# Fitting a helical minibinder to a four-helix bundle

A helical surface that mixes oily and charged side chains poses a chemical problem: a binder must cover the nonpolar groups without stranding the polar ones away from water. The target here, a four-helix bundle protein from the DPANN group (possibly just one domain of it), presented such a surface, with aromatic rings lying among acids and amides. Nothing was tested at the bench; all structures and effects on binding are model predictions.

Target sequence: MVQNFKNLRVYQDAYALARDIYKATESLKGNYRIKDQIGGSSTSICTNLAEMSSFENKNQQKQKISTCIGEANETEFWLDFYRDVGHLTEEKHKEFLNKLKPIRMSLFKLLGAIKKDRECSKMNE

Starting binder, 84 residues: MDRFLRRILRRIRRRARILLDFFPPVIDDKTERKFKKMVKKVAKKIKKRYKKNGGDDYRSIQELQYKVLKAQLKYLRKILKKKK

The two are predicted to dock like this:
């Protein structure tokens, strides 16, 4: 059964953050490979949540949520890098990090909520 | 090989390659070797940690991955020699 992932608050927050990052970086010129990285990592939080919601297998769900956490961590890396090279103001950097941190915490909470079913599947022997 | 672990290691190596390609005029061979050695060392740690706990310690793996990202950024800042 596919759940409506759009009702997840963490999805809504991640989508809004990805949109805000896109708006803040869309006019930047220069190295497109680096520009593509922050857009990719920030939007991948959303796409991996959508994929997670399509699985009934709990281990697949946990792996997708963990991937979301990895993408959130990478988004922080690119935010720091963009600030360091002058592509993002200190103010925007602070704003986006403040939005990203609760998203990452929510992803860890979601991951923890799933781990009970792993113990049930281990008891077959 | 576990697909989850393989993806994490691929992302670490891919990011390192992208970053090295971004700075070819300022990166000498010695600096490049040190950066690659650091990436290899951390990839080993992630692999070891993942296997130790049967592949289900996702929090610990993501915390270690976060440390990798911070180490890579610190190394890049040395290369850039932040001008402030």
């Amino acid at each position: 059964m596919v759940q409506n992932f759009k009702n997840l608050r963490v999805y809504q927050d991640a989508y809004a953050l990805a949109r805000d990052i896109y708006k803040a970086t869309e006019s930047l010129k220069g190295n497109y490979r680096i520009k593509d990285q922050i857009g990719g990592s920030s939007t991948s939080i959303c796409t991996n949540l959508a994929e997670m919601s399509s699985f009934e297998n709990k281990n697949q769900q946990k792996q997708k949520i963990s991937t979301c956490i990895g993408e959130a961590n990478e988004t922080e890396f690119w935010l720091d890098f963009y600030r360091d090279v002058g592509h993002l103001t200190e103010e925007k950097h602070k704003e986006f990090l403040n939005k990203l941190k609760p998203i990452r915490m929510s992803l860890f909470k979601l991951l923890g909520a799933i781990k009970k079913d792993r113990e049930c599947s281990k008891m077959n022997e | 090989m576990d697909r989850f672990l393989r993806r994490i290691l691929r992302r670490i190596r891919r990011r390192a390659r992208i970053l090295l390609d971004f700075f070819p005029p300022v990166i000498d061979d010695k600096t490049e070797r040190k950066f690659k050695k650091m990436v290899k060392k951390v990839a080993k740690k992630i692999k070891k940690r993942y296997k130790k706990n049967g592949g289900d310690d996702y929090r610990s793996i993501q915390e270690l991955q976060y440390k990798v990202l911070k180490a890579q950024l610190k190394y890049l800042r040395k290369i850039l020699k932040k001008k402030k």

The binder faced the target with its first and third helices. Each variant was made from the running best, initially this starting design, and compared with it.

## 1. Positions 11, 59 and 66

The first variant changed R to K at position 11, R to K at position 59 and Y to R at position 66. R11 had paired with target E71 and E74, R59 had rested on target F108, and Y66 had hydrogen-bonded to target E76. Predicted binding was essentially unchanged, so the starting design stayed. Both lysines preserved the old contacts. R66 formed a salt bridge with target E76 but approached the positive target R104, perhaps cancelling any gain.

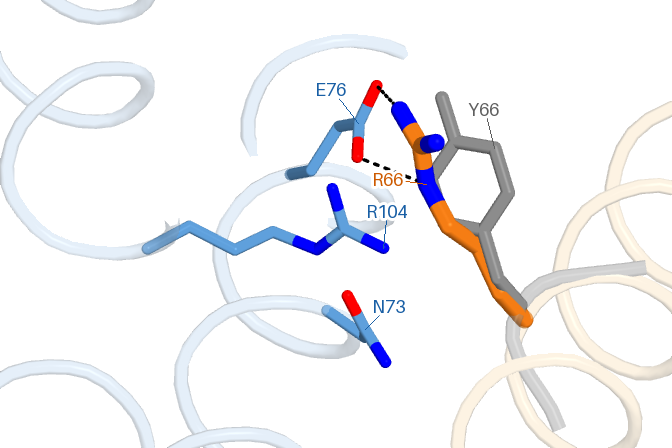
Y to R at position 66 beside target N73, E76 and R104, with the old side chain gray, the new one orange and target residues blue. Only one of the repeated predictions is pictured each time, with dashes for its possible hydrogen bonds; the text follows the consensus of the predictions, so the two can differ.

## 2. Position 7

R to N at position 7 replaced a positive charge near target K64. The prediction was about level, and the substitution was set aside. N7 found no lasting partner, suggesting that the like-charge pairing had cost little.

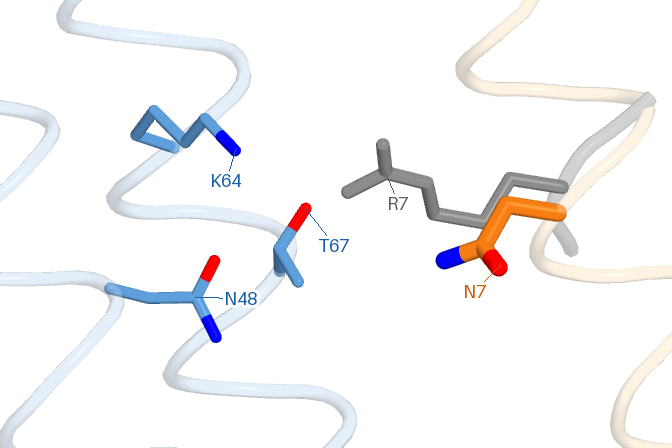
R to N at position 7, with target N48, K64 and T67.

## 3. Positions 4, 66 and 82

This variant combined F to T at position 4, Y to N at position 66 and K to Y at position 82. F4 had lain against target Q63 and S66, Y66 against target N73 and E76, and K82 had no regular partner. It came out behind in the prediction and was dropped. T4 hydrogen-bonded to target Q63, N66 only grazed target N73, and Y82 stayed unengaged. Binder Q65 also lost its bond to target N73. Removing both interface rings probably sacrificed useful packing.

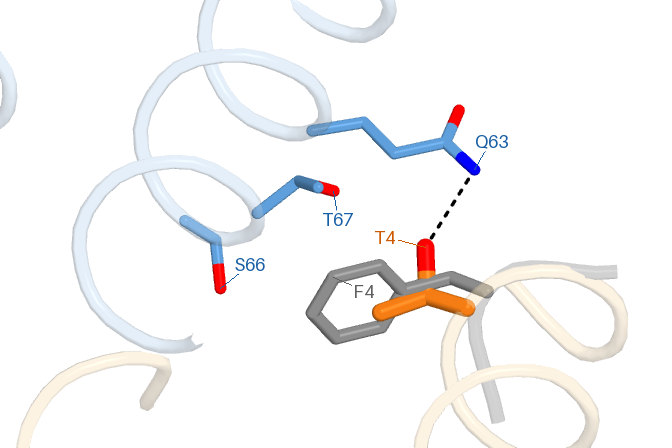
F to T at position 4, with target Q63, S66 and T67.

## 4. Positions 4, 72 and 77

Next came F to L at position 4, Q to L at position 72 and R to D at position 77. F4 had covered target Q63 and S66, Q72 had brushed target F77, and R77 had paired with target D84, near target R83. The predicted effect was strongly negative, and the variant was discarded. The binder could not be placed reliably, leaving its contacts unknown. Facing target D84 with another acid may have contributed, but no substitution was isolated.

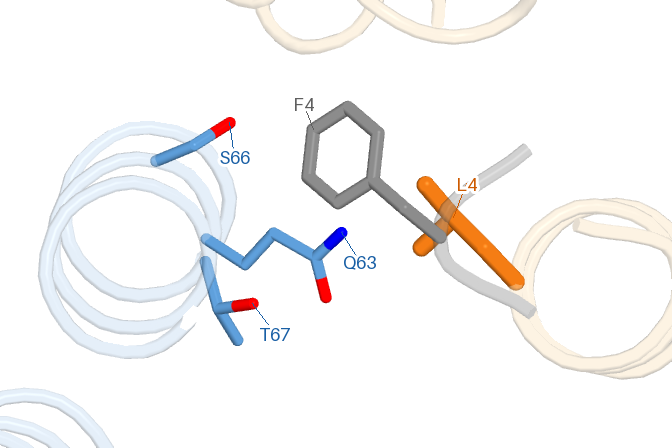
F to L at position 4, with target Q63, S66 and T67.

## 5. Positions 59, 62 and 73

The substitutions were R to N at position 59, Q to R at position 62 and L to F at position 73. R59 had touched target F108, Q62 had hydrogen-bonded to target S66 and G70, and L73 had met target F77 and D80. Predicted binding was reduced, and none was kept. N59 still touched target F108, R62 lost the bond to the target G70 backbone, and F73 spread to target F81 and D84. The larger side chains may have crowded the interface.

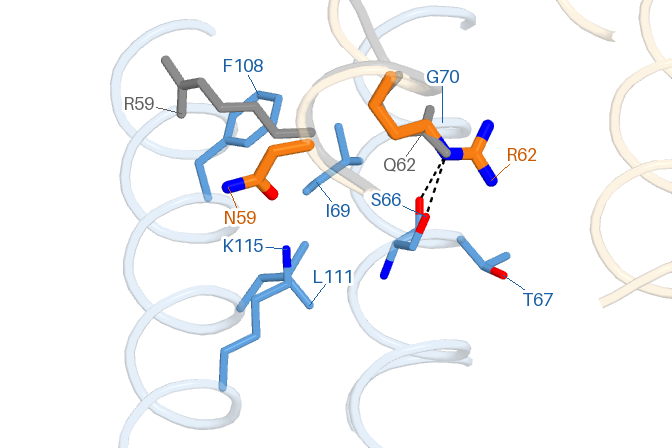
Q to R at position 62 and R to N at position 59, with target S66, I69, G70 and F108.

## 6. Position 58

Y to R at position 58 replaced a ring that hydrogen-bonded to target N59 and nestled among target K62, Q63, S66 and L111. The change was predicted to destabilize the complex, so tyrosine stayed. R58 retained only target S66, and binder Q62 lost a hydrogen bond to that residue. A flexible, charged chain apparently could not replace the broad ring.

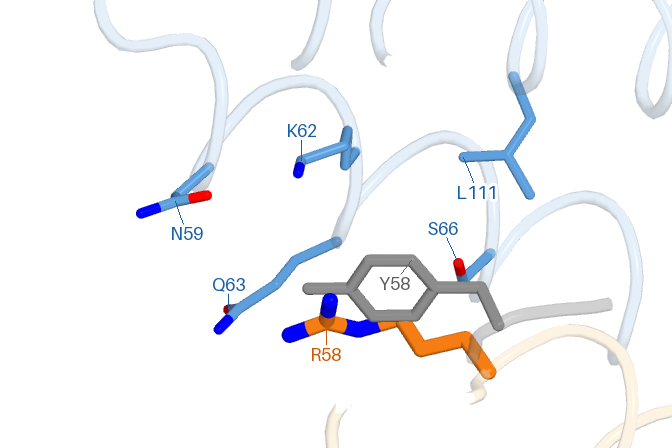
Y to R at position 58, with target N59, K62, Q63, S66 and L111.

## 7. Position 18

I to Y at position 18 altered a residue in faint contact with target R33, I34 and Q37. Predicted binding held roughly steady, and the substitution was not adopted. Y18 settled against target R33 and Q37, but covering these polar side chains seemingly earned little.

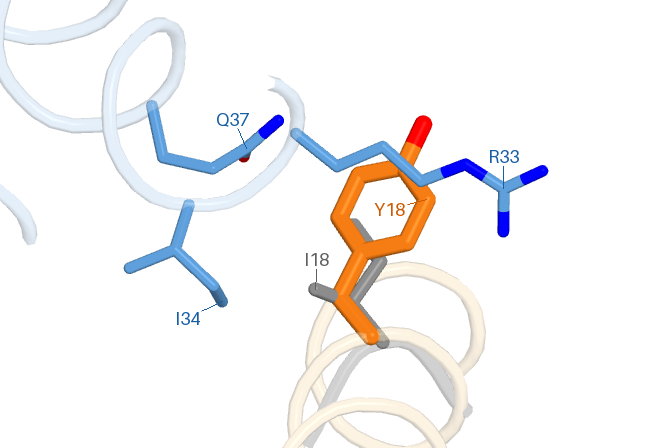
I to Y at position 18, with target R33, I34 and Q37.

## 8. Positions 59, 69 and 80

This variant carried R to K at position 59, L to F at position 69 and L to I at position 80. R59 had contacted target F108, L69 target N73, E74 and F77, and L80 target V85. It fell behind in the prediction and was rejected. K59 and F69 kept the same neighbours, while I80 lost contact and binder Q65 lost its bond to target N73. Since K59 had appeared in the neutral first variant, the other substitutions seem likelier causes.

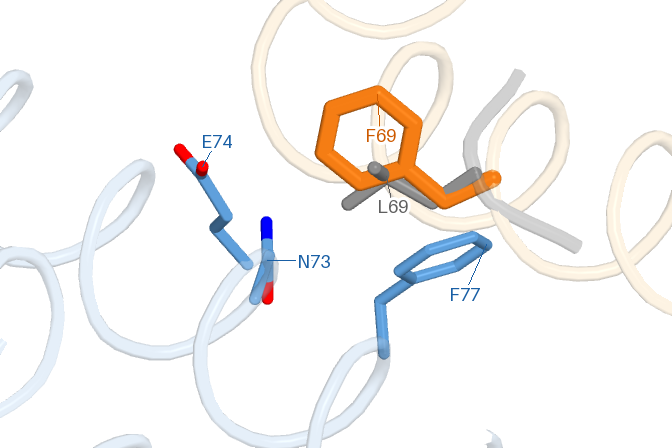
L to F at position 69, with target N73, E74 and F77.

## 9. Position 69

L to K at position 69 exchanged the leucine lying on target N73, E74 and F77. Predicted binding was sharply reduced, with no trustworthy arrangement of the complex, and leucine was retained. Despite nearby target acids, burying a charge at this central position was probably too costly.

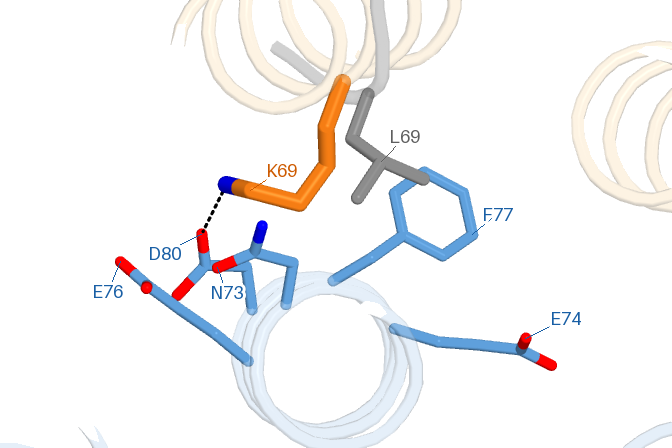
L to K at position 69, with target N73, E74, E76, F77 and D80.

## 10. Positions 7, 59 and 73

Here the substitutions were R to F at position 7, R to I at position 59 and L to I at position 73. R7 had sat near target K64, R59 on target F108, and L73 on target F77 and D80. The predicted effect was negative, leaving the running best in place. F7 reached target T67 and E71, I59 kept target F108, and I73 added target F81. However, binder Y58 slipped off target Q63 and binder Q62 lost a bond to target S66, possibly outweighing the added packing.

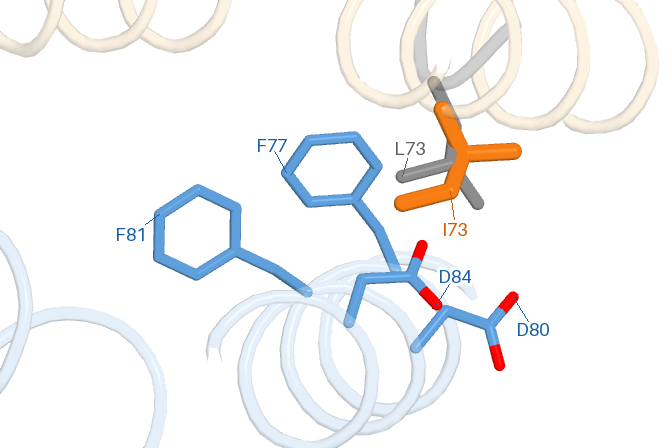
L to I at position 73, with target F77, D80, F81 and D84.

## 11. Position 4

F to Y at position 4 added a hydroxyl to the ring resting on target Q63 and S66. This variant came out ahead in the prediction and became the running best. Y4 preserved the packing and hydrogen-bonded to target S66. The gain probably came from adding a polar partner while keeping the ring, which threonine and leucine had lacked.

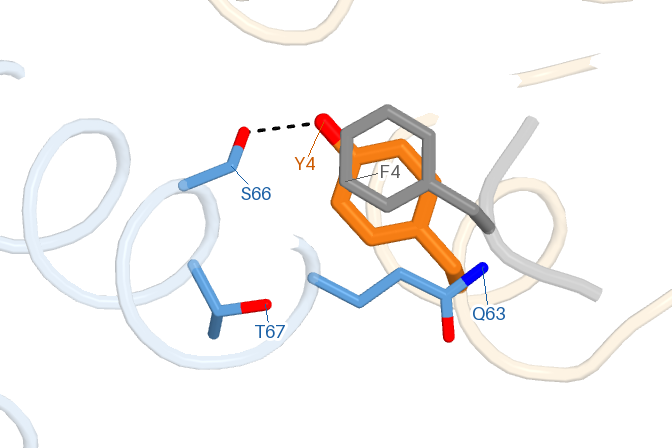
F to Y at position 4, with target Q63, S66 and T67.

## 12. Positions 18, 65 and 69

The Y4 design received I to L at position 18, Q to E at position 65 and L to F at position 69. I18 had touched target Q37, Q65 had hydrogen-bonded to target N73, and L69 had met target N73, E74 and F77. The combination was predicted to destabilize the complex and was dropped. L18 added target R33, E65 lost the hydrogen bond, and F69 traded target E74 for E76. Binder R7 also lost a salt bridge with target E71. An extra acid on this acidic face, or the bulkier ring, could be responsible.

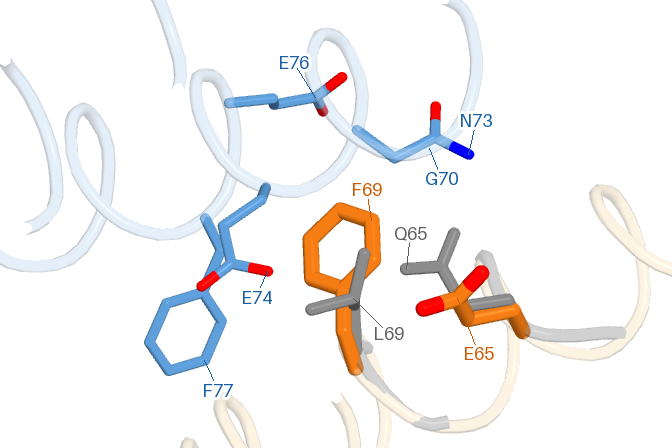
L to F at position 69 and Q to E at position 65, with target G70, N73, E74, E76 and F77.

## 13. Positions 11, 58 and 62

This variant joined R to T at position 11, Y to Q at position 58 and Q to S at position 62. R11 had paired with target E71 and E74, Y58 had spanned target N59, K62, Q63, S66 and L111, and Q62 had bonded to target S66 and G70. It came out far behind in the prediction and was discarded. T11 lost the salt bridges, Q58 kept only target S66, and binder Y4 lost its hydrogen bond. S62 reached target N73 and F108. Losing Y58 plausibly contributed, as in variant 6.

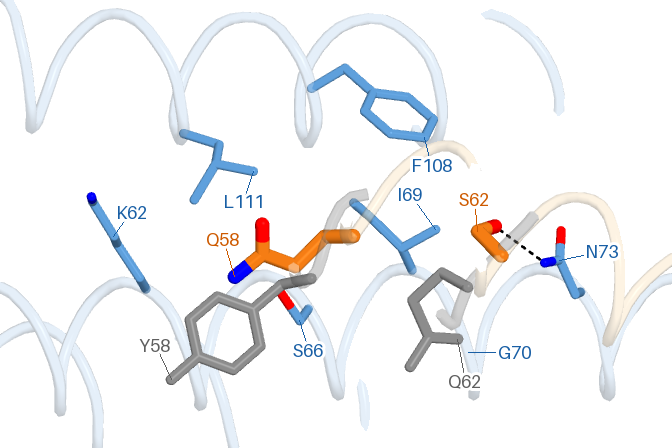
Y to Q at position 58 and Q to S at position 62, with target K62, S66, N73, F108 and L111.

## 14. Positions 18, 22 and 62

The substitutions were I to V at position 18, F to Y at position 22 and Q to S at position 62. In the running best, I18 had touched target Q37, F22 target N31, and Q62 target S66, I69 and G70. Predicted binding was improved, and all three were carried forward. V18 added target R33, I34 and W78, while Y22 added target I34, F81 and V85. S62 hydrogen-bonded to target S66 and, through backbone, to target N73, though binder Q65 lost its bond there. Broader nonpolar packing may explain the shared gain, and serine alone probably did not sink variant 13.

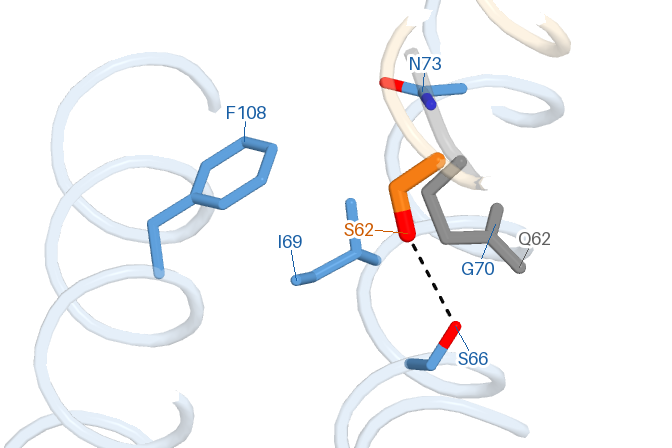
Q to S at position 62, with target S66, I69, G70, N73 and F108.

## 15. Positions 23, 73 and 82

This variant changed F to L at position 23, L to A at position 73 and K to A at position 82. F23 had rested on target F81, L73 on target F77 and D80, and K82 on nothing consistently. The predicted effect was positive, making this the running best. L23 only skimmed target F81, A73 kept target F77, and A82 remained unengaged, while binder L80 gained target F81. Smaller side chains may have let the helices seat better, though the contacts do not settle this.

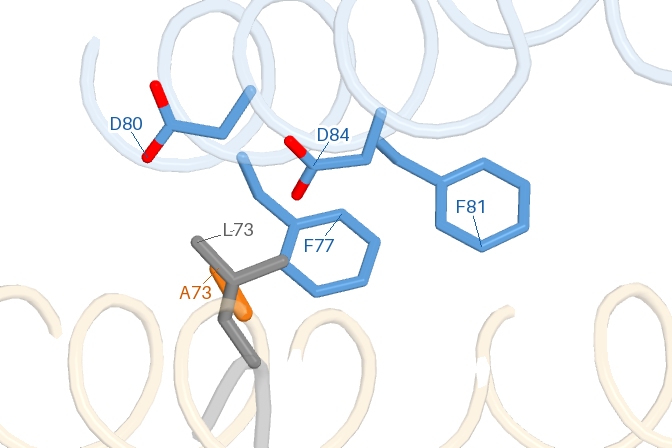
L to A at position 73, with target F77, D80, F81 and D84.

## 16. Position 69

L to V at position 69 shortened the side chain touching target N73 and F77. Predicted binding was greatly reduced, and leucine stayed. V69 kept both neighbours, but binder L76 left target F77, binder L80 left target F81, and binder S62 lost its backbone bond with target N73. Valine, shorter and less suited to helices, may have disturbed how the whole helix sat.

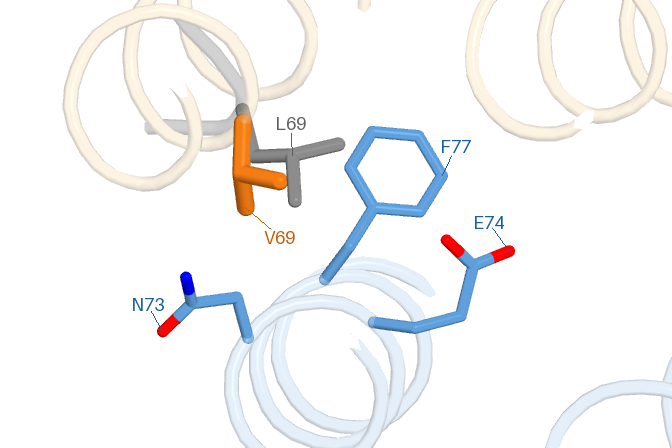
L to V at position 69, with target N73, E74 and F77.

## What this target wants from a binder

The overall best was variant 15, far ahead of the start in the prediction, with a confidently modelled interface. It carried Y4, V18, Y22, L23, S62, A73 and A82.

Final binder: MDRYLRRILRRIRRRARVLLDYLPPVIDDKTERKFKKMVKKVAKKIKKRYKKNGGDDYRSISELQYKVLKAQAKYLRKILKAKK

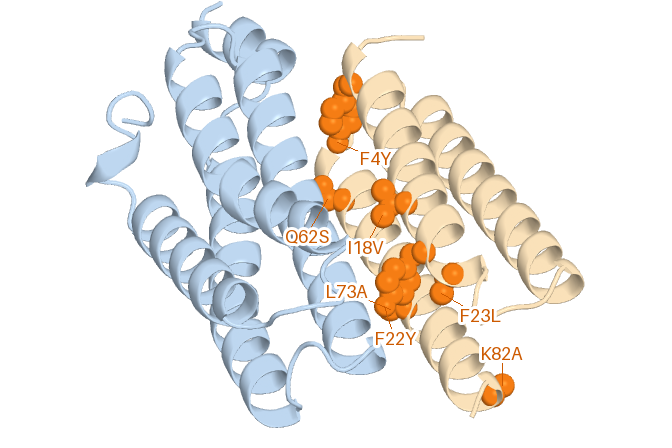
The final complex, with the target pale blue, the binder pale orange and side chains that differ from the start as orange spheres.

The predictions favored tyrosines at binder positions 4 and 58, combining packing with hydrogen bonds around target N59, Q63 and S66. They also favored leucine at position 69, against target N73 and F77. Binder V18, L19, Y22, L76 and L80 covered the nonpolar patch around target I34, F77, W78 and F81. Small residues suited positions 62 and 73, although they were only tried alongside other substitutions.

Around this core, binder R11, R15, K70 and R77 paired with target E71, E74, E76, D80 and D84, and binder Y66 hydrogen-bonded to target E76. These contacts suggest keeping positive or hydrogen-bonding groups opposite the acids, though none was tested alone.

The predictions argued most clearly against removing the ring at position 58 and against charging or shortening position 69. More tentatively, they disfavored acids at positions 65 and 77 and extra bulk at positions 62, 69 and 73.